# Designing a minibinder for Imm1

The target is the immunity protein Imm1 from Streptomyces, or possibly one domain of it. Its binding site spans a set of strands, with neighbouring loops and a helix.

Target sequence: MTNRMEPTEGDLLLAELAALGRHAFPGEEGGMTFLIMAADPGAPDDEDAAYGVLHVLMHAGERADRPAADHREPWSAYLHAADGTYLTTLVNGSPTPLDAVADAARCAREVTERLSRRRRGNFPPVARRFCTF

Starting binder, a 71-residue helical design: MSLRELQREFEEMFRAVEAGQASSELLDQALILFFEVMYAVRRTTDPKLKEELKALRQKVRDLRREIKASL

A model of the two together, with the target as the first chain:
């Protein structure tokens, strides 16, 4: 059974990442939709495995599944440790005008470039929070 | 982070919003809290605790919407 649908904003980003040799996966949690991708391109090509290593979450205003024609929030990308701890924002910005194809290409390029720079340098260890105990 | 610690963070943000202190910075902090709760839900196997974490996840998302509407 097929349902003919226009590409989503997430489909565009998946395609741009694939063109750069990266495979992300769509995900949904608590009404938020996003793409998830292991930071290391050598990680197992599997969504659940991505959650268990250093990984990236990508979304456009808490959604990744709007039709591309309805892309109305810029892509952002966030780096997380294997335990889920937020580490830093990789992609943030508000391109003007906001174009679904260009924004997907921008996000894919910036994520890939930031991850390549981090591979050359050591990823910082997870920062310990101050404890009063 | 434990459920208790996540609830405390939520309550601090909620009080800041009630005090009229919504900001784009608070909006970003609430998104980060949403992720932390999301991962806590994912890690948790106890059904009762998982249910409580899911309820907190929804509260954080609602608070984010409120902050966004205030800006």
């Amino acid at each position: 059974m097929t349902n003919r649908m226009e590409p989503t904003e997430g489909d565009l980003l998946l395609a741009e990442l694939a063109a750069l040799g990266r495979h992300a996966f769509p995900g949904e949690e608590g009404g938020m939709t996003f793409l998830i991708m292991a930071a290391d391109p050598g990680a197992p090509d599997d969504e659940d495995a991505a959650y268990g290593v250093l990984h990236v979450l990508m979304h456009a205003g808490e959604r990744a599944d709007r039709p591309a024609a309805d892309h109305r929030e810029p892509w952002s990308a966030y780096l997380h440790a294997a335990d889920g701890t937020y580490l830093t924002t990789l992609v943030n910005g508000s391109p003007t005008p906001l174009d679904a194809v260009a924004d997907a290409a921008r996000c894919a390029r910036e994520v890939t470039e930031r991850l390549s720079r981090r591979r050359r340098g050591n990823f910082p260890p997870v920062a310990r929070r101050f404890c009063t105990f | 982070m434990s459920l208790r610690e996540l609830q405390r963070e939520f309550e601090e943000m909620f009080r800041a919003v009630e005090a009229g202190q919504a900001s784009s910075e608070l909006l970003d902090q609430a998104l980060i809290l949403f992720f932390e709760v999301m991962y806590a839900v994912r890690r948790t196997t106890d059904p009762k605790l998982k249910e409580e974490l899911k309820a907190l996840r929804q509260k954080v998302r609602d608070l984010r919407r409120e902050i966004k509407a205030s800006l």

All structures and binding changes here are computed predictions, not experimental observations. Mutations are always in the binder. Each mutant is made from, and compared with, the best design so far, called the reference.

## Helix 2 and the target's strands

Problem: What do Y39→H and E66→K do to the strength of the complex?

Solution: They are predicted to strengthen it greatly, and both enter the reference. On helix 2, the smaller H39 leaves target L57 but still touches target Y51, H80 and G84 and hydrogen-bonds to H55. Binder D28 gains a hydrogen bond to target Y78. K66, on helix 3, makes no lasting contact, so histidine is the likelier contributor, though neither mutation is tested alone.

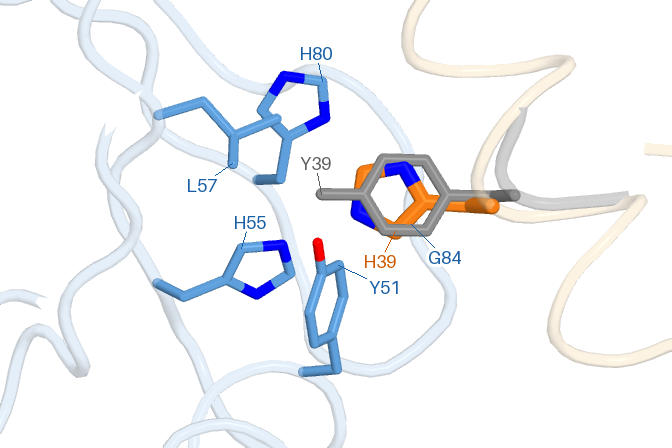
Y39→H, with the old side chain gray, the new one orange, and target Y51, H55, L57 and H80 blue. The close-ups each come from a single predicted structure, whose polar contacts are dashed; some don't hold up in repeat predictions, and the text doesn't count them.

Problem: Do I32→E and E36→R leave the target bound more firmly than the reference does?

Solution: No, far less firmly in the model. Position 32 loses target Y78, R36 gives up the glutamate's hydrogen bond to the target's Y86 backbone, and the binder shifts. Arginine's side chain probably cannot replace a hydrogen-bond acceptor.

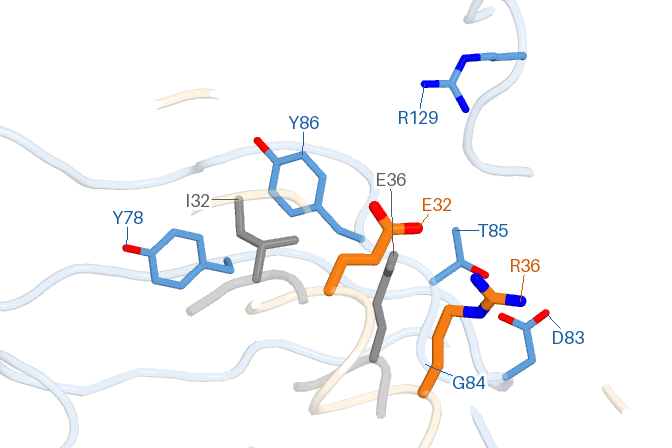
I32→E and E36→R beside target Y78, G84, T85 and Y86.

Problem: Do I32→L and H39→S compromise recognition of the target?

Solution: Yes, predicted recognition suffers badly. L32 loses target Y78, while S39 abandons target Y51, H55 and H80 and bonds to the D83 backbone. The binder moves, perhaps because serine cannot fill a ring's space.

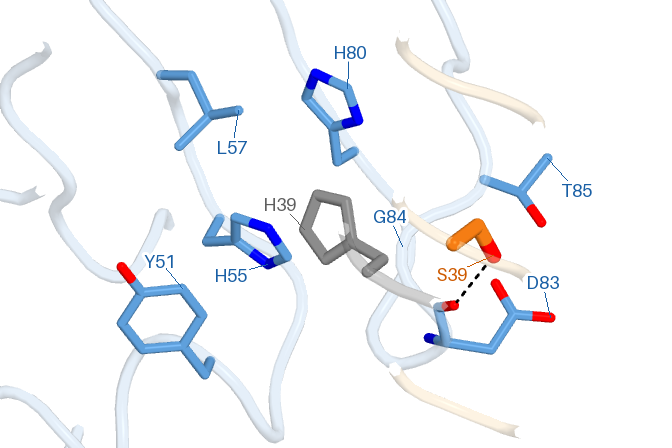
H39→S among target Y51, H55, H80 and D83.

Problem: How do M38→K and R64→K affect the strength of the complex?

Solution: They are predicted to weaken it greatly. K64 preserves the salt bridge to target E62. K38 hydrogen-bonds to target Y51, but binder R42 loses its salt bridge to target E29. A charge against the target's nonpolar F34 may also be costly.

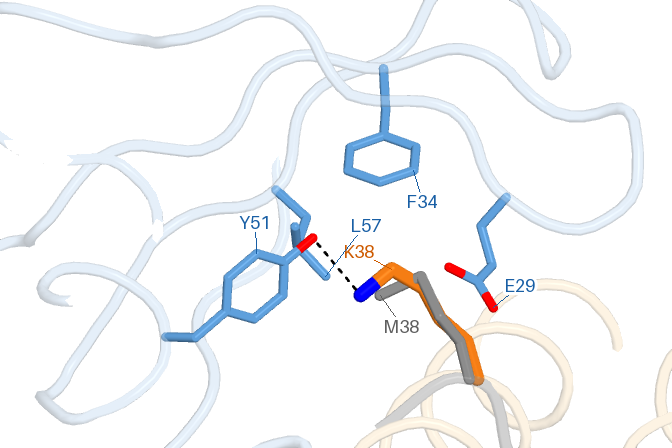
M38→K beside target E29, F34 and Y51.

## The rim and the target's acidic residues

Problem: Would you expect E12→Y and Q29→N to hold the target more firmly?

Solution: No, the modelled hold is about the same. These positions, on helices 1 and 2, have no persistent target contact before or after. Neither mutation is kept.

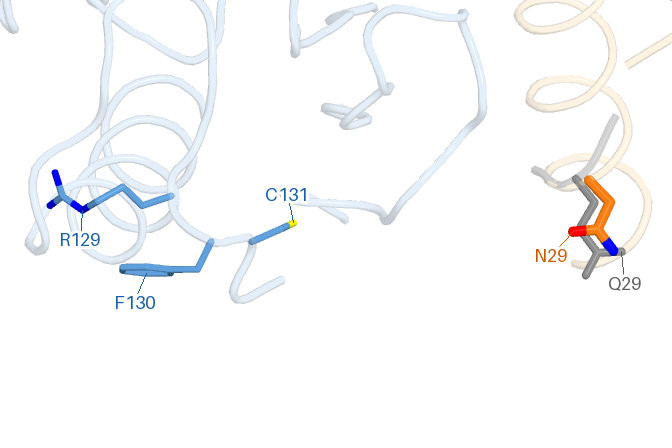
Q29→N with target R129, F130 and C131.

Problem: Do L26→V and R65→K impair recognition?

Solution: No, predicted recognition is essentially unaffected. V26, on helix 2, grazes target F130, while position 65 loses a faint contact with target E62. Such marginal contacts seem to matter little, and the reference stands.

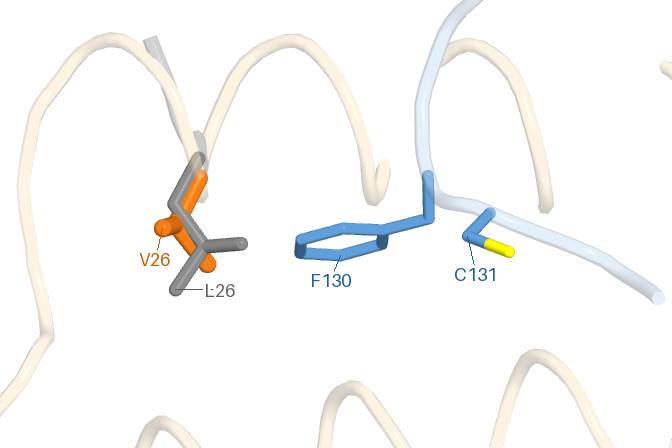
L26→V near target F130 and C131.

Problem: What do Q29→V and M38→F do to the complex?

Solution: They weaken it sharply in the model. V29 reaches target F130 and F38 adds target Y51, but binder D28 and I32 lose target Y78. The rigid ring may unsettle packing that flexible methionine allows.

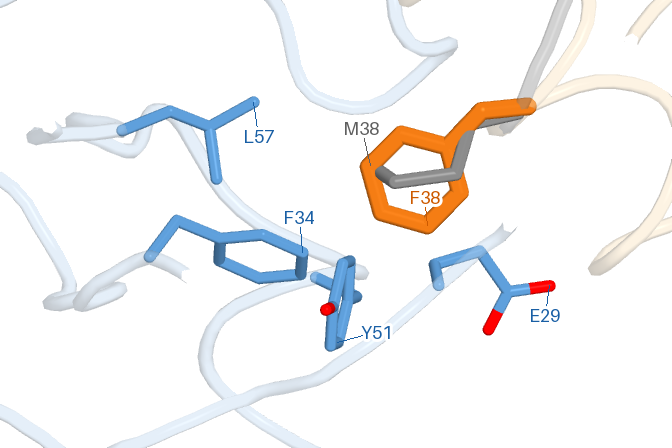
M38→F among target E29, F34, Y51 and L57.

Problem: Is the target bound more firmly with E9→M and R57→A?

Solution: No, it is predicted to be bound far less firmly. M9, on helix 1, meets target F130, but alanine removes helix 3's salt bridge to target E29 and its contact at G30 from position 57. Binder R42 also loses its bridge to E29, probably leaving that charge poorly compensated.

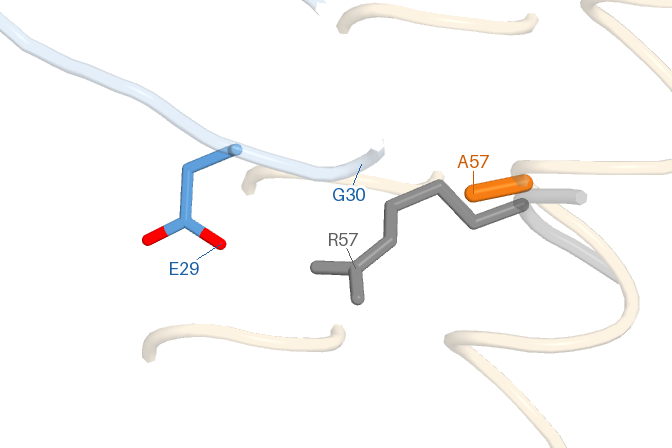
R57→A beside target E29 and G30.

Problem: Do R42→P and K68→G compromise recognition?

Solution: Yes, severely, according to the prediction. In the reference, R42 pairs with target E29 and D48, and K68 with target E73. The mutant cannot be placed reliably, so its contacts are unknown. Lost charges and helix disruption by proline or glycine are plausible causes.

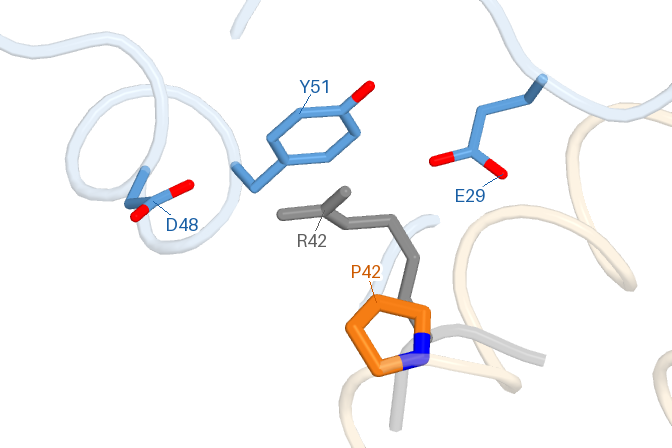
R42→P with target E29, D48 and Y51.

## The central patch and its flanking loops

Problem: What do L31→T and F35→E do to the strength of the complex?

Solution: They are predicted to strengthen it, and both join the reference. T31 retains target Y78 while releasing M32 and H59. E35 lies against target M32, L57 and Y78 and hydrogen-bonds to H59 and H80. These histidines may let a carboxylate suit a partly nonpolar patch. Binder E9 and E36 also gain salt bridges to target R128.

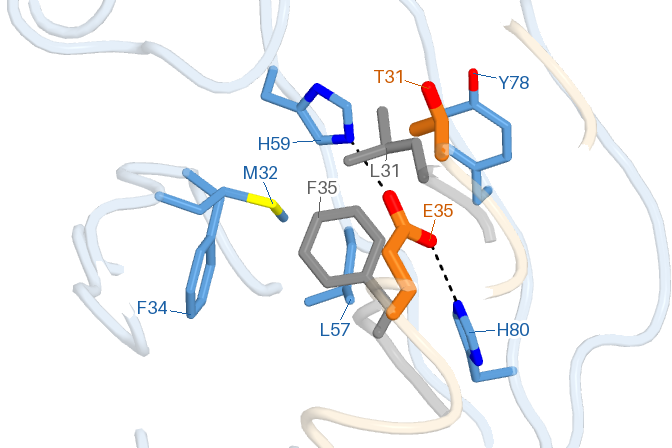
L31→T and F35→E among target M32, H59, Y78 and H80.

Problem: Do you think E36→Y and R42→H give a firmer hold?

Solution: No, the computed hold is much looser. Y36 still bonds to the target's Y86 backbone and reaches F130, but loses the salt bridge to target R128. H42 keeps target Y51 but loses the bridge to D48. Added packing apparently cannot replace this charge pairing.

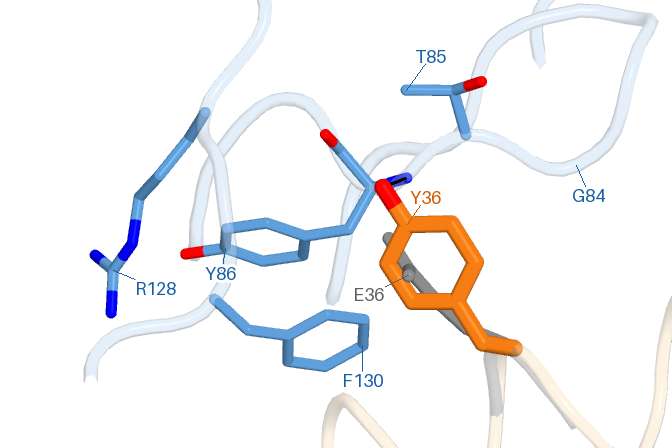
E36→Y beside target T85, Y86, R128 and F130.

Problem: Is recognition compromised by R43→A and R57→W?

Solution: Yes, predicted recognition is far poorer. The mutations remove the arginines that bond to the target's D83 backbone and pair with its E29. No dependable bound arrangement emerges, but the result fits a need for positive charge at position 57.

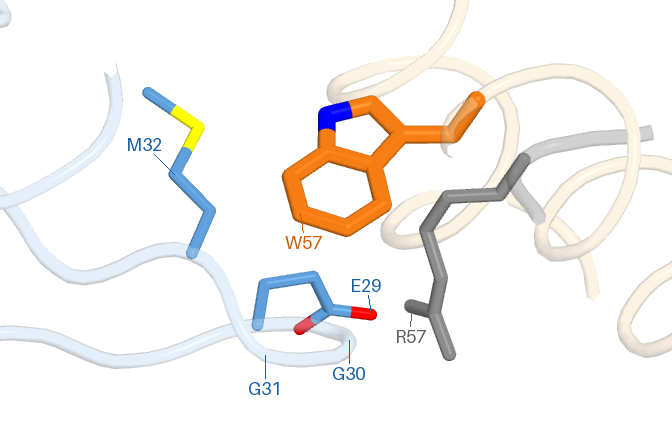
R57→W near target E29, G30, G31 and M32.

Problem: How do E35→L and R43→L change the strength of the complex?

Solution: Nothing notable is predicted, and the reference stays. L35 touches target Y78 and H80, and L43 touches target D83, without the former hydrogen bonds. Nonpolar contact, or binder R65's new salt bridge to target E62, may compensate.

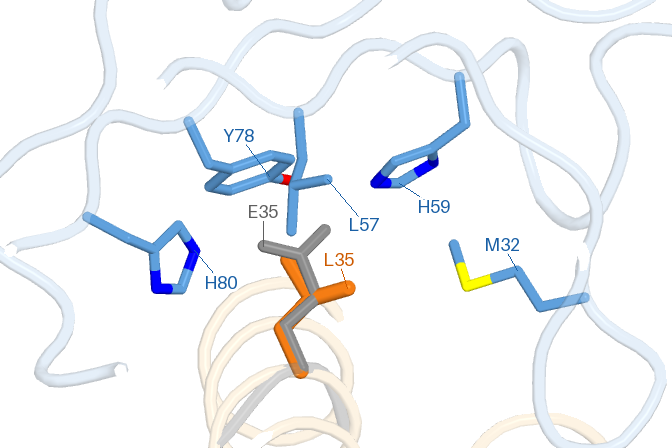
E35→L among target H59, Y78 and H80.

Problem: Do S2→M and M38→L leave the target more firmly bound?

Solution: No, less firmly in the model. Position 2, in a loop, has no lasting target contact either way. L38 keeps target E29 but loses target F34, suggesting that branched leucine lacks methionine's reach.

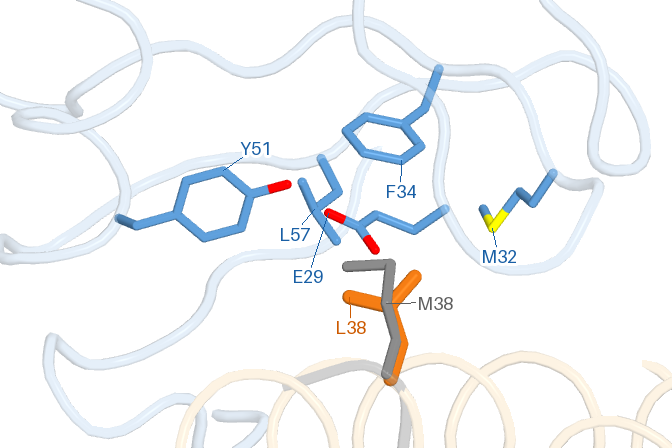
M38→L beside target E29, F34 and L57.

Problem: Do D28→L and E35→F compromise recognition?

Solution: No, predicted recognition improves, and this mutant becomes the reference. L28 rests against target Y78 in place of a hydrogen bond. The restored F35 contacts target F34, L57, H59 and Y78, while binder R61 and R64 reach target M32. Better nonpolar packing may explain the gain, but neither mutation can take sole credit.

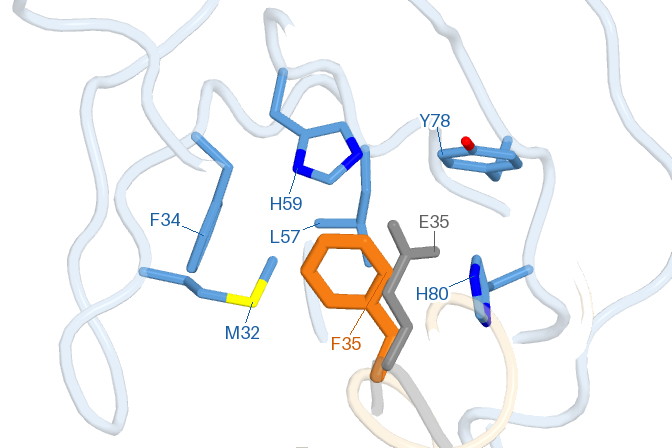
E35→F among target F34, L57, H59 and Y78.

Problem: What do E9→A and M38→Q do to the strength of the complex?

Solution: They are predicted to weaken it. Position 9 has no stable target contact in either design. Q38 hydrogen-bonds to target Y51 but loses L57, and binder R42 loses its bridge to target E29. An amide probably suits this nonpolar spot less well than methionine.

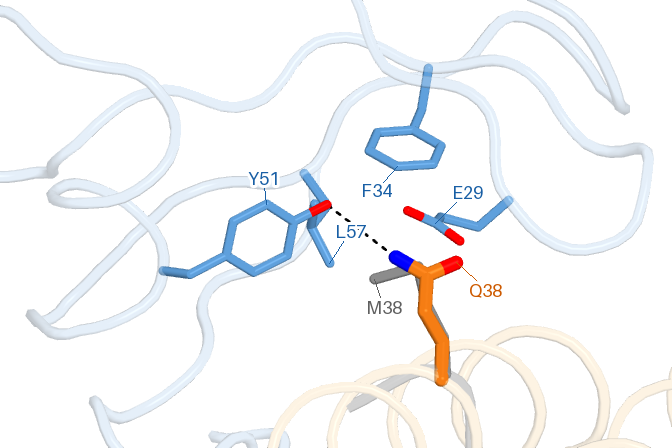
M38→Q beside target E29, F34, Y51 and L57.

## The whole interface

The best design carries D28→L, L31→T, Y39→H and E66→K, with its original F35 restored, and is predicted to bind far better than the start.

Final sequence: MSLRELQREFEEMFRAVEAGQASSELLLQATILFFEVMHAVRRTTDPKLKEELKALRQKVRDLRRKIKASL

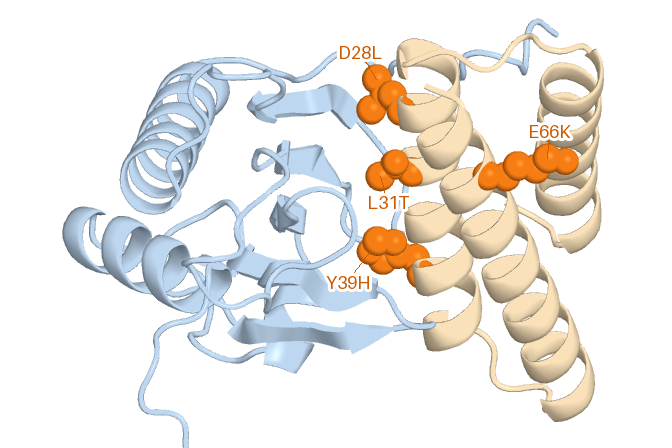
The final complex, with the target pale blue, the binder pale orange, and side chains that differ from the start as orange spheres.

The predictions favor a helix 2 that fits closely against the strands: binder L28 and T31 on target Y78, I32 and the hydrogen-bonding E36 on target Y86, and a compact polar ring, H39, at target H55. Position 35 accepts phenylalanine, glutamate or leucine in the settings tried, with phenylalanine in the best design. Position 38 appears to want methionine's flexible, nonpolar reach toward target F34 and L57.

Around this core, the predictions favor positive side chains facing the target's acids: binder R42 and R57 at target D48 and E29, with further helix 3 residues meeting target E62 and E73. Binder R43 seems more replaceable.

Because the mutations come in pairs, these individual preferences are inferences. With that caution, the predictions argue against removing R42 or R57, replacing I32, E36 or M38 with the residues tried, shrinking H39 to serine, or putting proline into helix 2.